Target, the nitrogenase-stabilizing/protective protein NifW from Anaeromyxobacter: MGRALEAVRKLDLPRLFAYFGVEADLQRVEASRPAIAARFDAEVRELVRLCPALRERERFTLLREALRLAYEVGTRTVEGAGAAR

Starting nanobody binder, numbered sequentially rather than by an antibody scheme: QVQLVESGGGLVQAGGSLRLSCAASERTFNRWSMGWFRQAPGKEREFVAAILLIIGITDYADSVKGRFTISRDNNKNTISLQMNSLKPEDTAVYYCAARRFLSSSYSEGTFDHWGQGTQVTVSS

Co-folded model of the target and the binder:
């Protein structure tokens, strides 16, 4: 198991932002934590299915972008729902 | 929100070549997968080729391997499909497609955004 995937399994969500160097507002992370985690977990599952062909650098790059995407999608979903009310 | 526009279709004799292009309306496509599908009359839409833009990994349907090449153009928001050694069975409407989320499948249901299509006709 590569270093980036090991980090995903061992670190909590706030520490993953630091590990991958993804900027995030921690208050927004806590407000949207379940949505961010759910999207990120889905991306990780698909990445693992791709994994036998990927180099560690490629794996790190995809996980970093998956985390960034999960943050963007998760915060938008939660904050959009609040605004629509 | 995202618009995909295909170009480069046309009529060509068997053995000939065509180059299709697909322009995306947003530069944030760097983090996306893009690809090509095709649909011949009376058939289901089938996967042709894809590229995962952030790392440049490509994949192809068995029927086109060695003849078709998907690539990212210099502008980063455009992809191309170079089609060589064309056969009459390559005749179809070719669709550009894109998705943000990773998937290990190339079924059409995993793609969220579609172009209008461009006709490719290969005469014998």
């Amino acid at each position: 198991m590569g270093r980036a995937l090991e980090a995903v399994r061992k670190l909590d969500l706030p520490r993953l932002f630091a590990y991958f160097g993804v900027e995030a507002d921690l208050q927004r992370v806590e407000a949207s934590r379940p949505a961010i985690a759910a999207r990120f977990d889905a991306e990780v599952r698909e990445l693992v299915r791709l994994c036998p062909a990927l180099r560690e650098r490629e794996r790190f790059t995809l996980l970093r972008e998956a985390l960034r995407l999960a943050y963007e999608v998760g915060t938008r979903t939660v904050e959009g729902a609040g605004a629509a009310r | 929100q995202v618009q995909l526009v295909e170009s480069g279709g046309g009529l060509v004799q068997a053995g000939g070549s065509l180059r299709l292009s697909c322009a995306a309306s947003e530069r944030t496509f760097n983090r996306w997968s893009m690809g090509w599908f095709r649909q011949a009359p009376g058939k289901e839409r089938e996967f042709v080729a894809a590229i995962l833009l952030i790392i440049g990994i490509t994949d192809y349907a068995d029927s086109v391997k060695g003849r078709f090449t998907i690539s990212r153009d210099n502008n980063k928001n455009t992809i191309s499909l170079q089609m060589n050694s064309l056969k009459p069975e390559d005749t179809a409407v070719y669709y550009c497609a894109a998705r943000r989320f990773l998937s290990s499948s190339y079924s059409e249901g995993t793609f969220d955004h579609w172009g209008q299509g461009t006709q490719v006709t290969v005469s014998s």

All structures, and every verdict on whether a substitution strengthens, weakens or preserves binding, are computed rather than measured.

## Step 1: Position 52

Q: What does p.Leu52Phe, in the binder's CDR2, do to binding?

A: It is predicted to be harmless. Leucine rests against target Leu62, whereas phenylalanine meets target Leu50. Trading one hydrophobic contact for another plausibly leaves little net difference. The starting design remains the parent sequence, the best so far and the basis for the next step.

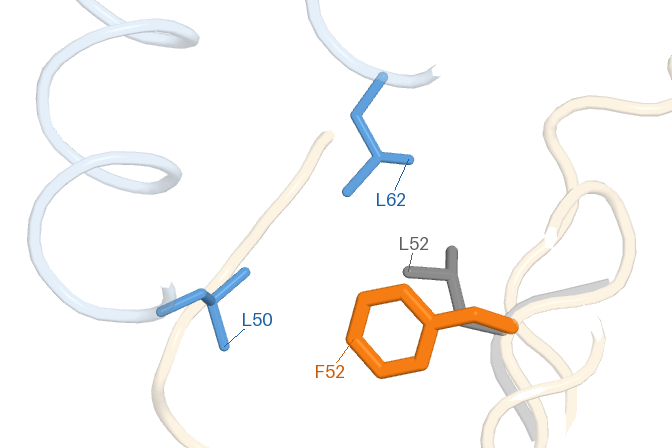
Binder p.Leu52Phe is shown with the old side chain in gray, the new one in orange, and target Leu50 and Leu62 in blue. Only one of the repeated predictions is pictured each time, with dashes for its possible hydrogen bonds; the text counts only contacts that most of the models share.

## Step 2: Position 55

Q: How does the binder fare with p.Ile55Ala in CDR2?

A: This substitution is predicted to be harmful and is dropped. Isoleucine nestles against target Glu58, Thr61 and Leu62, while alanine only grazes target Leu54 and Glu58. Binder Leu102 gains contact with target Glu46, but binder Arg31 loses its salt bridge to target Glu72, and binder Phe101 loses target Arg39 and Glu43. Isoleucine's bulk may therefore steady the wider interface.

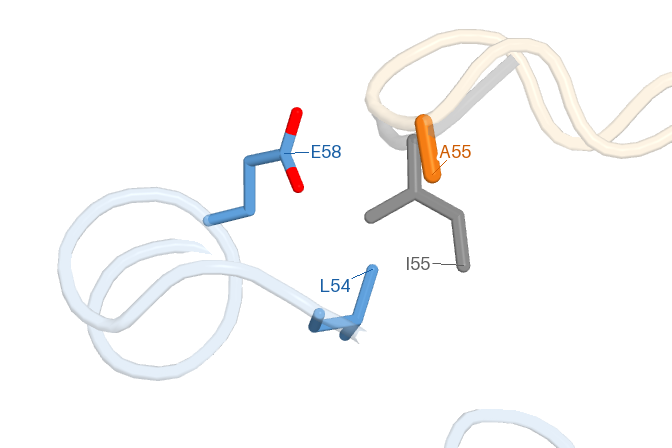
Binder p.Ile55Ala appears beside target Leu54 and Glu58, with the old binder laid onto the new pose.

## Step 3: Position 57

Q: What follows when p.Ile57Phe puts an aromatic ring in CDR2?

A: The ring is predicted to be helpful. Contact shifts from target Leu54, in a loop, to the neighboring helical Ala53. The larger, flatter side chain may cover this nonpolar patch better. Phe57 joins the parent sequence.

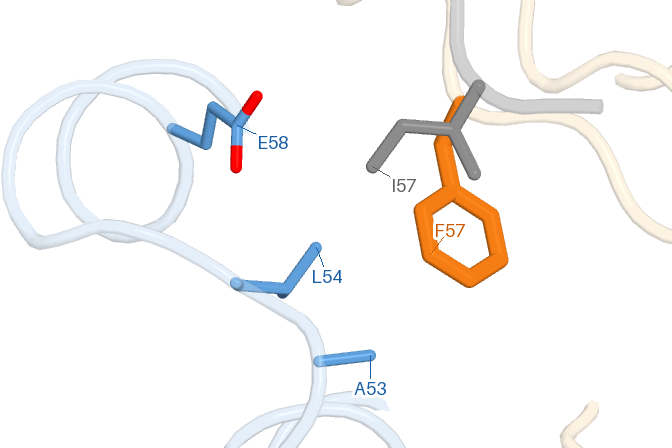
Binder p.Ile57Phe is drawn with target Ala53, Leu54 and Glu58.

## Step 4: Positions 30 and 101

Q: What is the joint effect of p.Asn30Pro in CDR1 and p.Phe101Arg in CDR3?

A: The pair is predicted to be very harmful, and neither is kept. In the parent sequence, Asn30 has no stable target contact, while Phe101 lies against target Arg39, Glu43, Leu69 and Val73. The variant cannot be placed reliably on the target. Arginine may suit that partly hydrophobic site poorly, or proline may distort CDR1, but their effects cannot be separated.

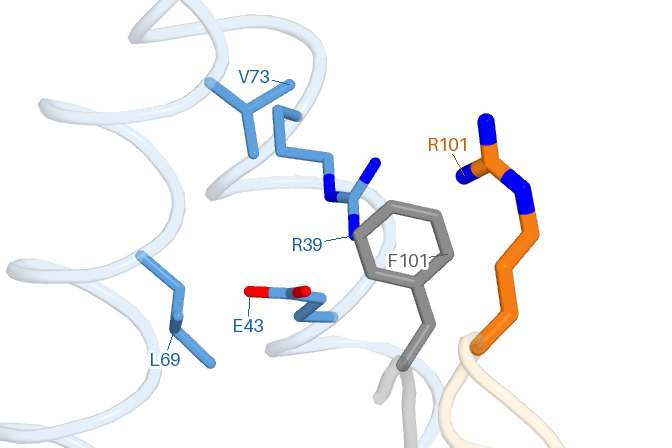
Binder p.Phe101Arg is shown with target Arg39, Glu43, Leu69 and Val73.

## Step 5: Position 31

Q: In CDR1, p.Arg31Lys keeps the positive charge. How does binding respond?

A: Lysine is predicted to be harmful, so arginine stays. Arginine leans on target Glu65 and forms a salt bridge with target Glu72. Lysine bridges to Glu65 instead, and both sit near the like-charged target Arg68. Binder Ile54 gains contact with target Glu65, and binder Arg100 is no longer close to target Arg76, but these shifts do not compensate. Arginine's longer reach to Glu72 probably matters.

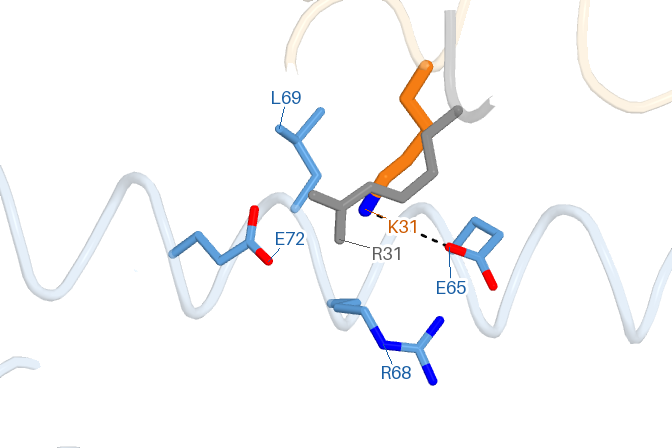
Binder p.Arg31Lys appears with target Glu65, Arg68, Leu69 and Glu72.

## Step 6: Positions 31 and 103

Q: What if p.Arg31Lys is combined with p.Ser103Tyr in CDR3?

A: Together they are predicted to be strongly harmful and are discarded. In the parent sequence, Arg31 bridges to target Glu72 and Ser103 just brushes target Glu46. The variant yields no trustworthy complex. Lysine alone costs less, which suggests that the bulky tyrosine adds damage in this combination.

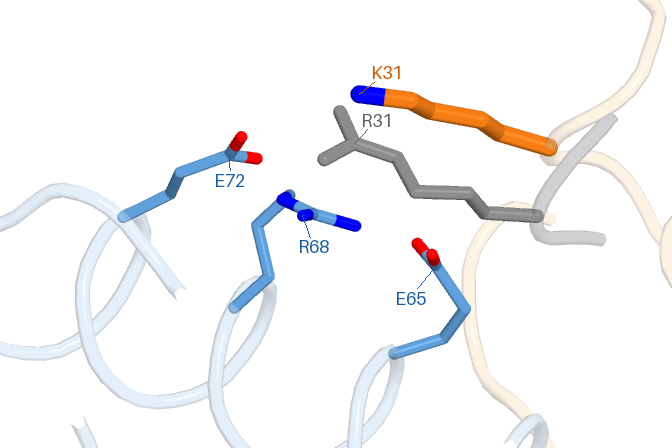
Binder p.Arg31Lys is drawn beside target Glu65, Arg68 and Glu72.

## Step 7: Position 57

Q: How does the small, polar side chain of p.Phe57Thr perform in CDR2?

A: It is predicted to be very harmful, and phenylalanine is retained. The ring's contact with target Ala53 gives way to a faint touch on target Leu54, although binder Ile54 gains target Glu65. Threonine is probably too short to cover the patch.

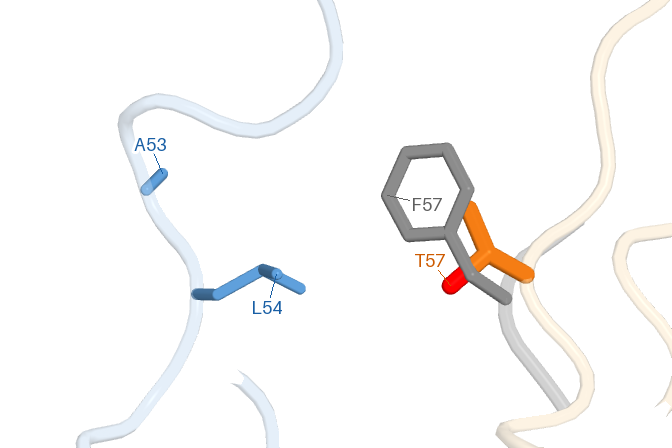
Binder p.Phe57Thr is shown beside target Ala53 and Leu54.

## Step 8: Positions 55 and 100

Q: What comes of pairing p.Ile55Thr in CDR2 with p.Arg100Trp in CDR3?

A: The combination is predicted to be severely harmful and is set aside. In the parent sequence, Ile55 contacts target Glu58, Thr61 and Leu62, while Arg100 rests on target Leu69 near target Arg76. No dependable bound structure emerges for the variant. Lost hydrophobic surface at 55, the replacement of a flexible cation at 100, or both could be responsible.

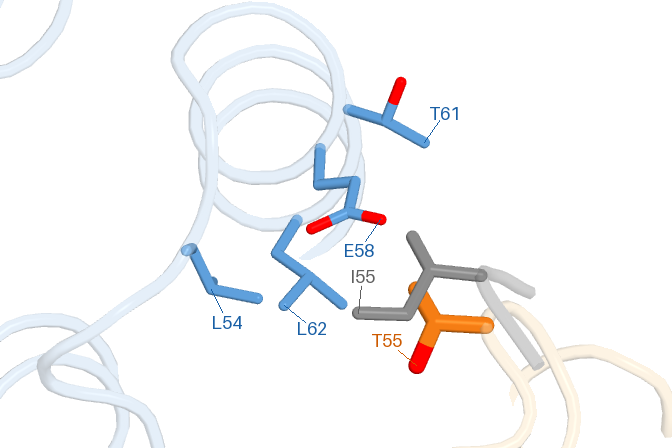
Binder p.Ile55Thr appears with target Leu54, Glu58, Thr61 and Leu62.

## Step 9: Position 57

Q: What happens when p.Phe57Arg brings a long, charged side chain into CDR2?

A: The exchange is predicted to be harmless, though without a gain the parent sequence keeps Phe57. Arginine gives up the firm contact with target Ala53 and skims target Leu50, Ala53 and Leu54, while binder Ile54 picks up target Glu65. Since arginine matches phenylalanine and both isoleucine and threonine trail it, reach may count for more here than aromaticity.

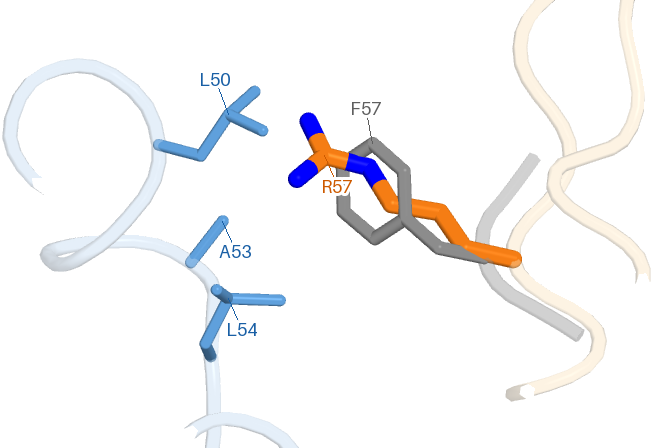
Binder p.Phe57Arg is drawn with target Leu50, Ala53 and Leu54.

## Step 10: Position 101

Q: What does enlarging a CDR3 ring through p.Phe101Trp do?

A: Tryptophan is predicted to be very harmful and is not adopted. Both rings contact target Arg39, Glu43, Leu69 and Val73, and binder Leu102 even adds packing against target Glu43. The contacts do not explain this result, though the larger ring might fit with strain.

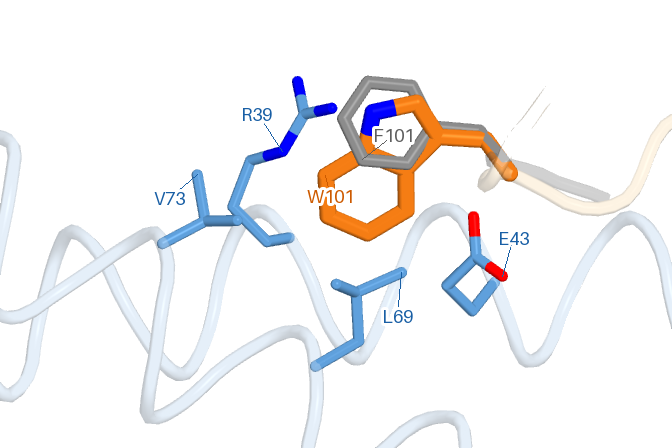
Binder p.Phe101Trp is shown among target Arg39, Glu43, Leu69 and Val73.

## Step 11: Position 100

Q: In CDR3, p.Arg100Tyr exchanges a charge for a ring. What is the outcome?

A: The prediction is that it is strongly harmful, so the parent sequence stands. Arginine touches target Leu69 and lies near target Arg76, so removing its charge might seem to relieve repulsion. Yet the tyrosine variant finds no convincing placement. A nearby like charge is thus weak grounds for replacing a residue.

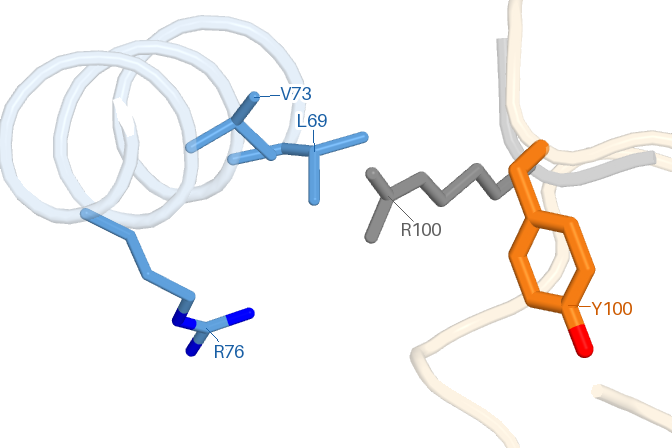
Binder p.Arg100Tyr appears beside target Leu69, Val73 and Arg76.

## Step 12: Position 100

Q: How does a small side chain fare at the same site, with p.Arg100Ser?

A: Serine is also predicted to be very harmful and is rejected. With the arginine that meets target Leu69 gone, the binding mode is again uncertain. Small and aromatic replacements both fail, so arginine may contribute through its length, its charge or the shaping of CDR3. Its sparse contacts do not settle which.

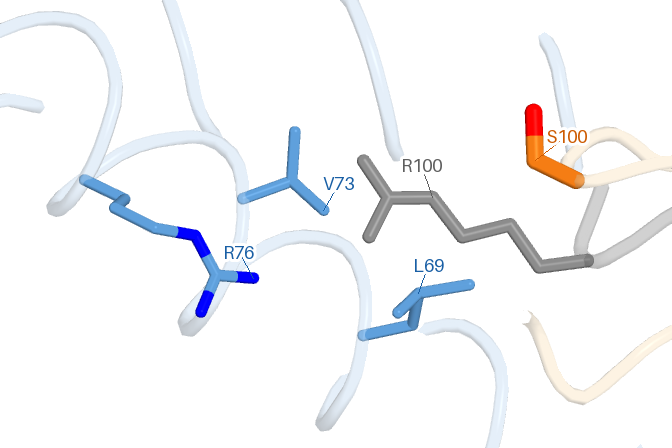
Binder p.Arg100Ser is drawn with target Leu69, Val73 and Arg76.

## Step 13: Position 103

Q: What is the effect of p.Ser103Leu in CDR3?

A: It is predicted to be severely harmful, and serine remains. Serine makes only glancing contact with target Glu46, yet the leucine variant has no reliable bound arrangement. Along with the tyrosine in step 6, this suggests that there is little room here, or that serine supports the loop's shape.

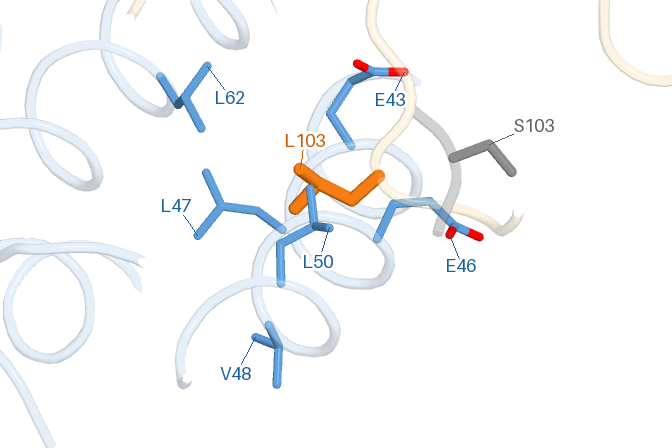
Binder p.Ser103Leu, laid onto the earlier design's pose, is shown with target Glu43, Glu46, Leu47, Val48, Leu50 and Leu62.

## Step 14: Position 55

Q: How does binding respond to an acidic residue in CDR2, from p.Ile55Asp?

A: Aspartate is predicted to be very harmful and is not carried forward. Isoleucine fits against target Glu58, Thr61 and Leu62, whereas the variant cannot be positioned with any certainty. Aspartate probably sacrifices hydrophobic packing, as alanine does, and may also repel target Glu58.

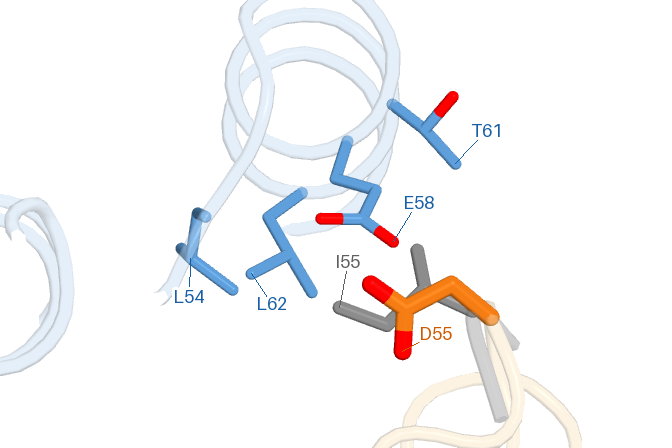
Binder p.Ile55Asp, laid onto the earlier design's pose, appears with target Leu54, Glu58, Thr61 and Leu62.

## Step 15: Positions 52 and 101

Q: What results from p.Leu52Ile in CDR2 together with p.Phe101Tyr in CDR3?

A: The pair is predicted to be helpful, and both enter the parent sequence. Where leucine rests on target Leu62, isoleucine lightly touches target Leu50 and Leu62. Tyrosine keeps phenylalanine's contacts with target Arg39, Glu43 and Leu69 but loses Val73. Its hydroxyl might suit the charged neighbors, but the contacts do not explain the gain, and neither substitution can be credited alone.

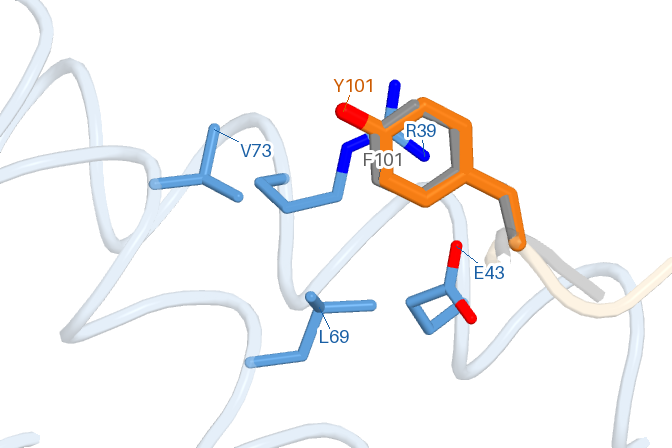
Binder p.Phe101Tyr is drawn among target Arg39, Glu43, Leu69 and Val73.

## Step 16: Position 104

Q: What does the hydrophobic side chain of p.Ser104Ile do in CDR3?

A: It is predicted to be strongly harmful, so serine is kept. Serine hydrogen-bonds to target Glu46 through both backbone and side chain, and lies against target Arg49 and Leu50. Isoleucine retains only a slight touch on Leu50.

The surroundings shift too. Binder Phe57 reaches target Leu50, binder Arg99 forms a salt bridge with target Glu46, and binder Arg100 gains a backbone hydrogen bond to target Arg39. Meanwhile, binder Tyr101 loses target Leu69 and binder Leu102 loses target Leu47. Serine's hydrogen bonds probably hold CDR3 in position.

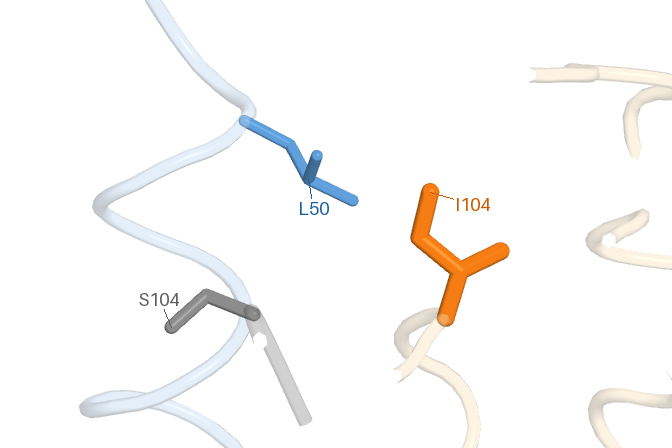
Binder p.Ser104Ile is shown beside target Leu50, with the old binder laid onto the new pose.

## The resulting design

The best design carries p.Leu52Ile, p.Ile57Phe and p.Phe101Tyr. It is predicted to be a large improvement on the start, with moderate confidence in the modelled interface.

Final sequence: QVQLVESGGGLVQAGGSLRLSCAASERTFNRWSMGWFRQAPGKEREFVAAIILIIGFTDYADSVKGRFTISRDNNKNTISLQMNSLKPEDTAVYYCAARRYLSSSYSEGTFDHWGQGTQVTVSS

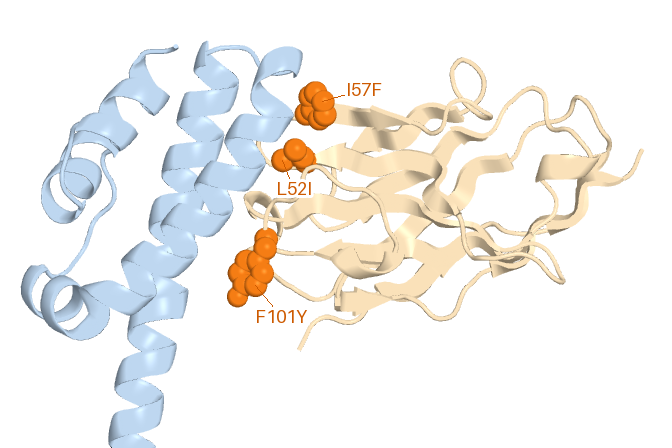
The whole final complex shows the target in pale blue, the binder in pale orange, and side chains that differ from the start as orange spheres.

## What this target wants

In the binder's CDR3, the predictions favor arginine at 100 and a single aromatic ring at 101, against target Arg39, Glu43 and Leu69. The best version pairs binder Tyr101 with Ile52. Binder Leu102, never varied, covers target Glu46, Leu47 and Leu50 and makes a backbone hydrogen bond to target Glu43. Serine is preferred at binder positions 103 and 104, the latter hydrogen-bonding to target Glu46.

In the other loops, the predictions favor binder Arg31 reaching target Glu72, and the hydrophobic binder Ile55 against target Glu58, Thr61 and Leu62. Binder position 57 does best with a large side chain, phenylalanine or arginine, over target Ala53 and Leu54.

They disfavor binders with lysine at 31, small or acidic residues at 55, threonine at 57, tyrosine or serine at 100, tryptophan at 101, or added bulk at 103 or 104.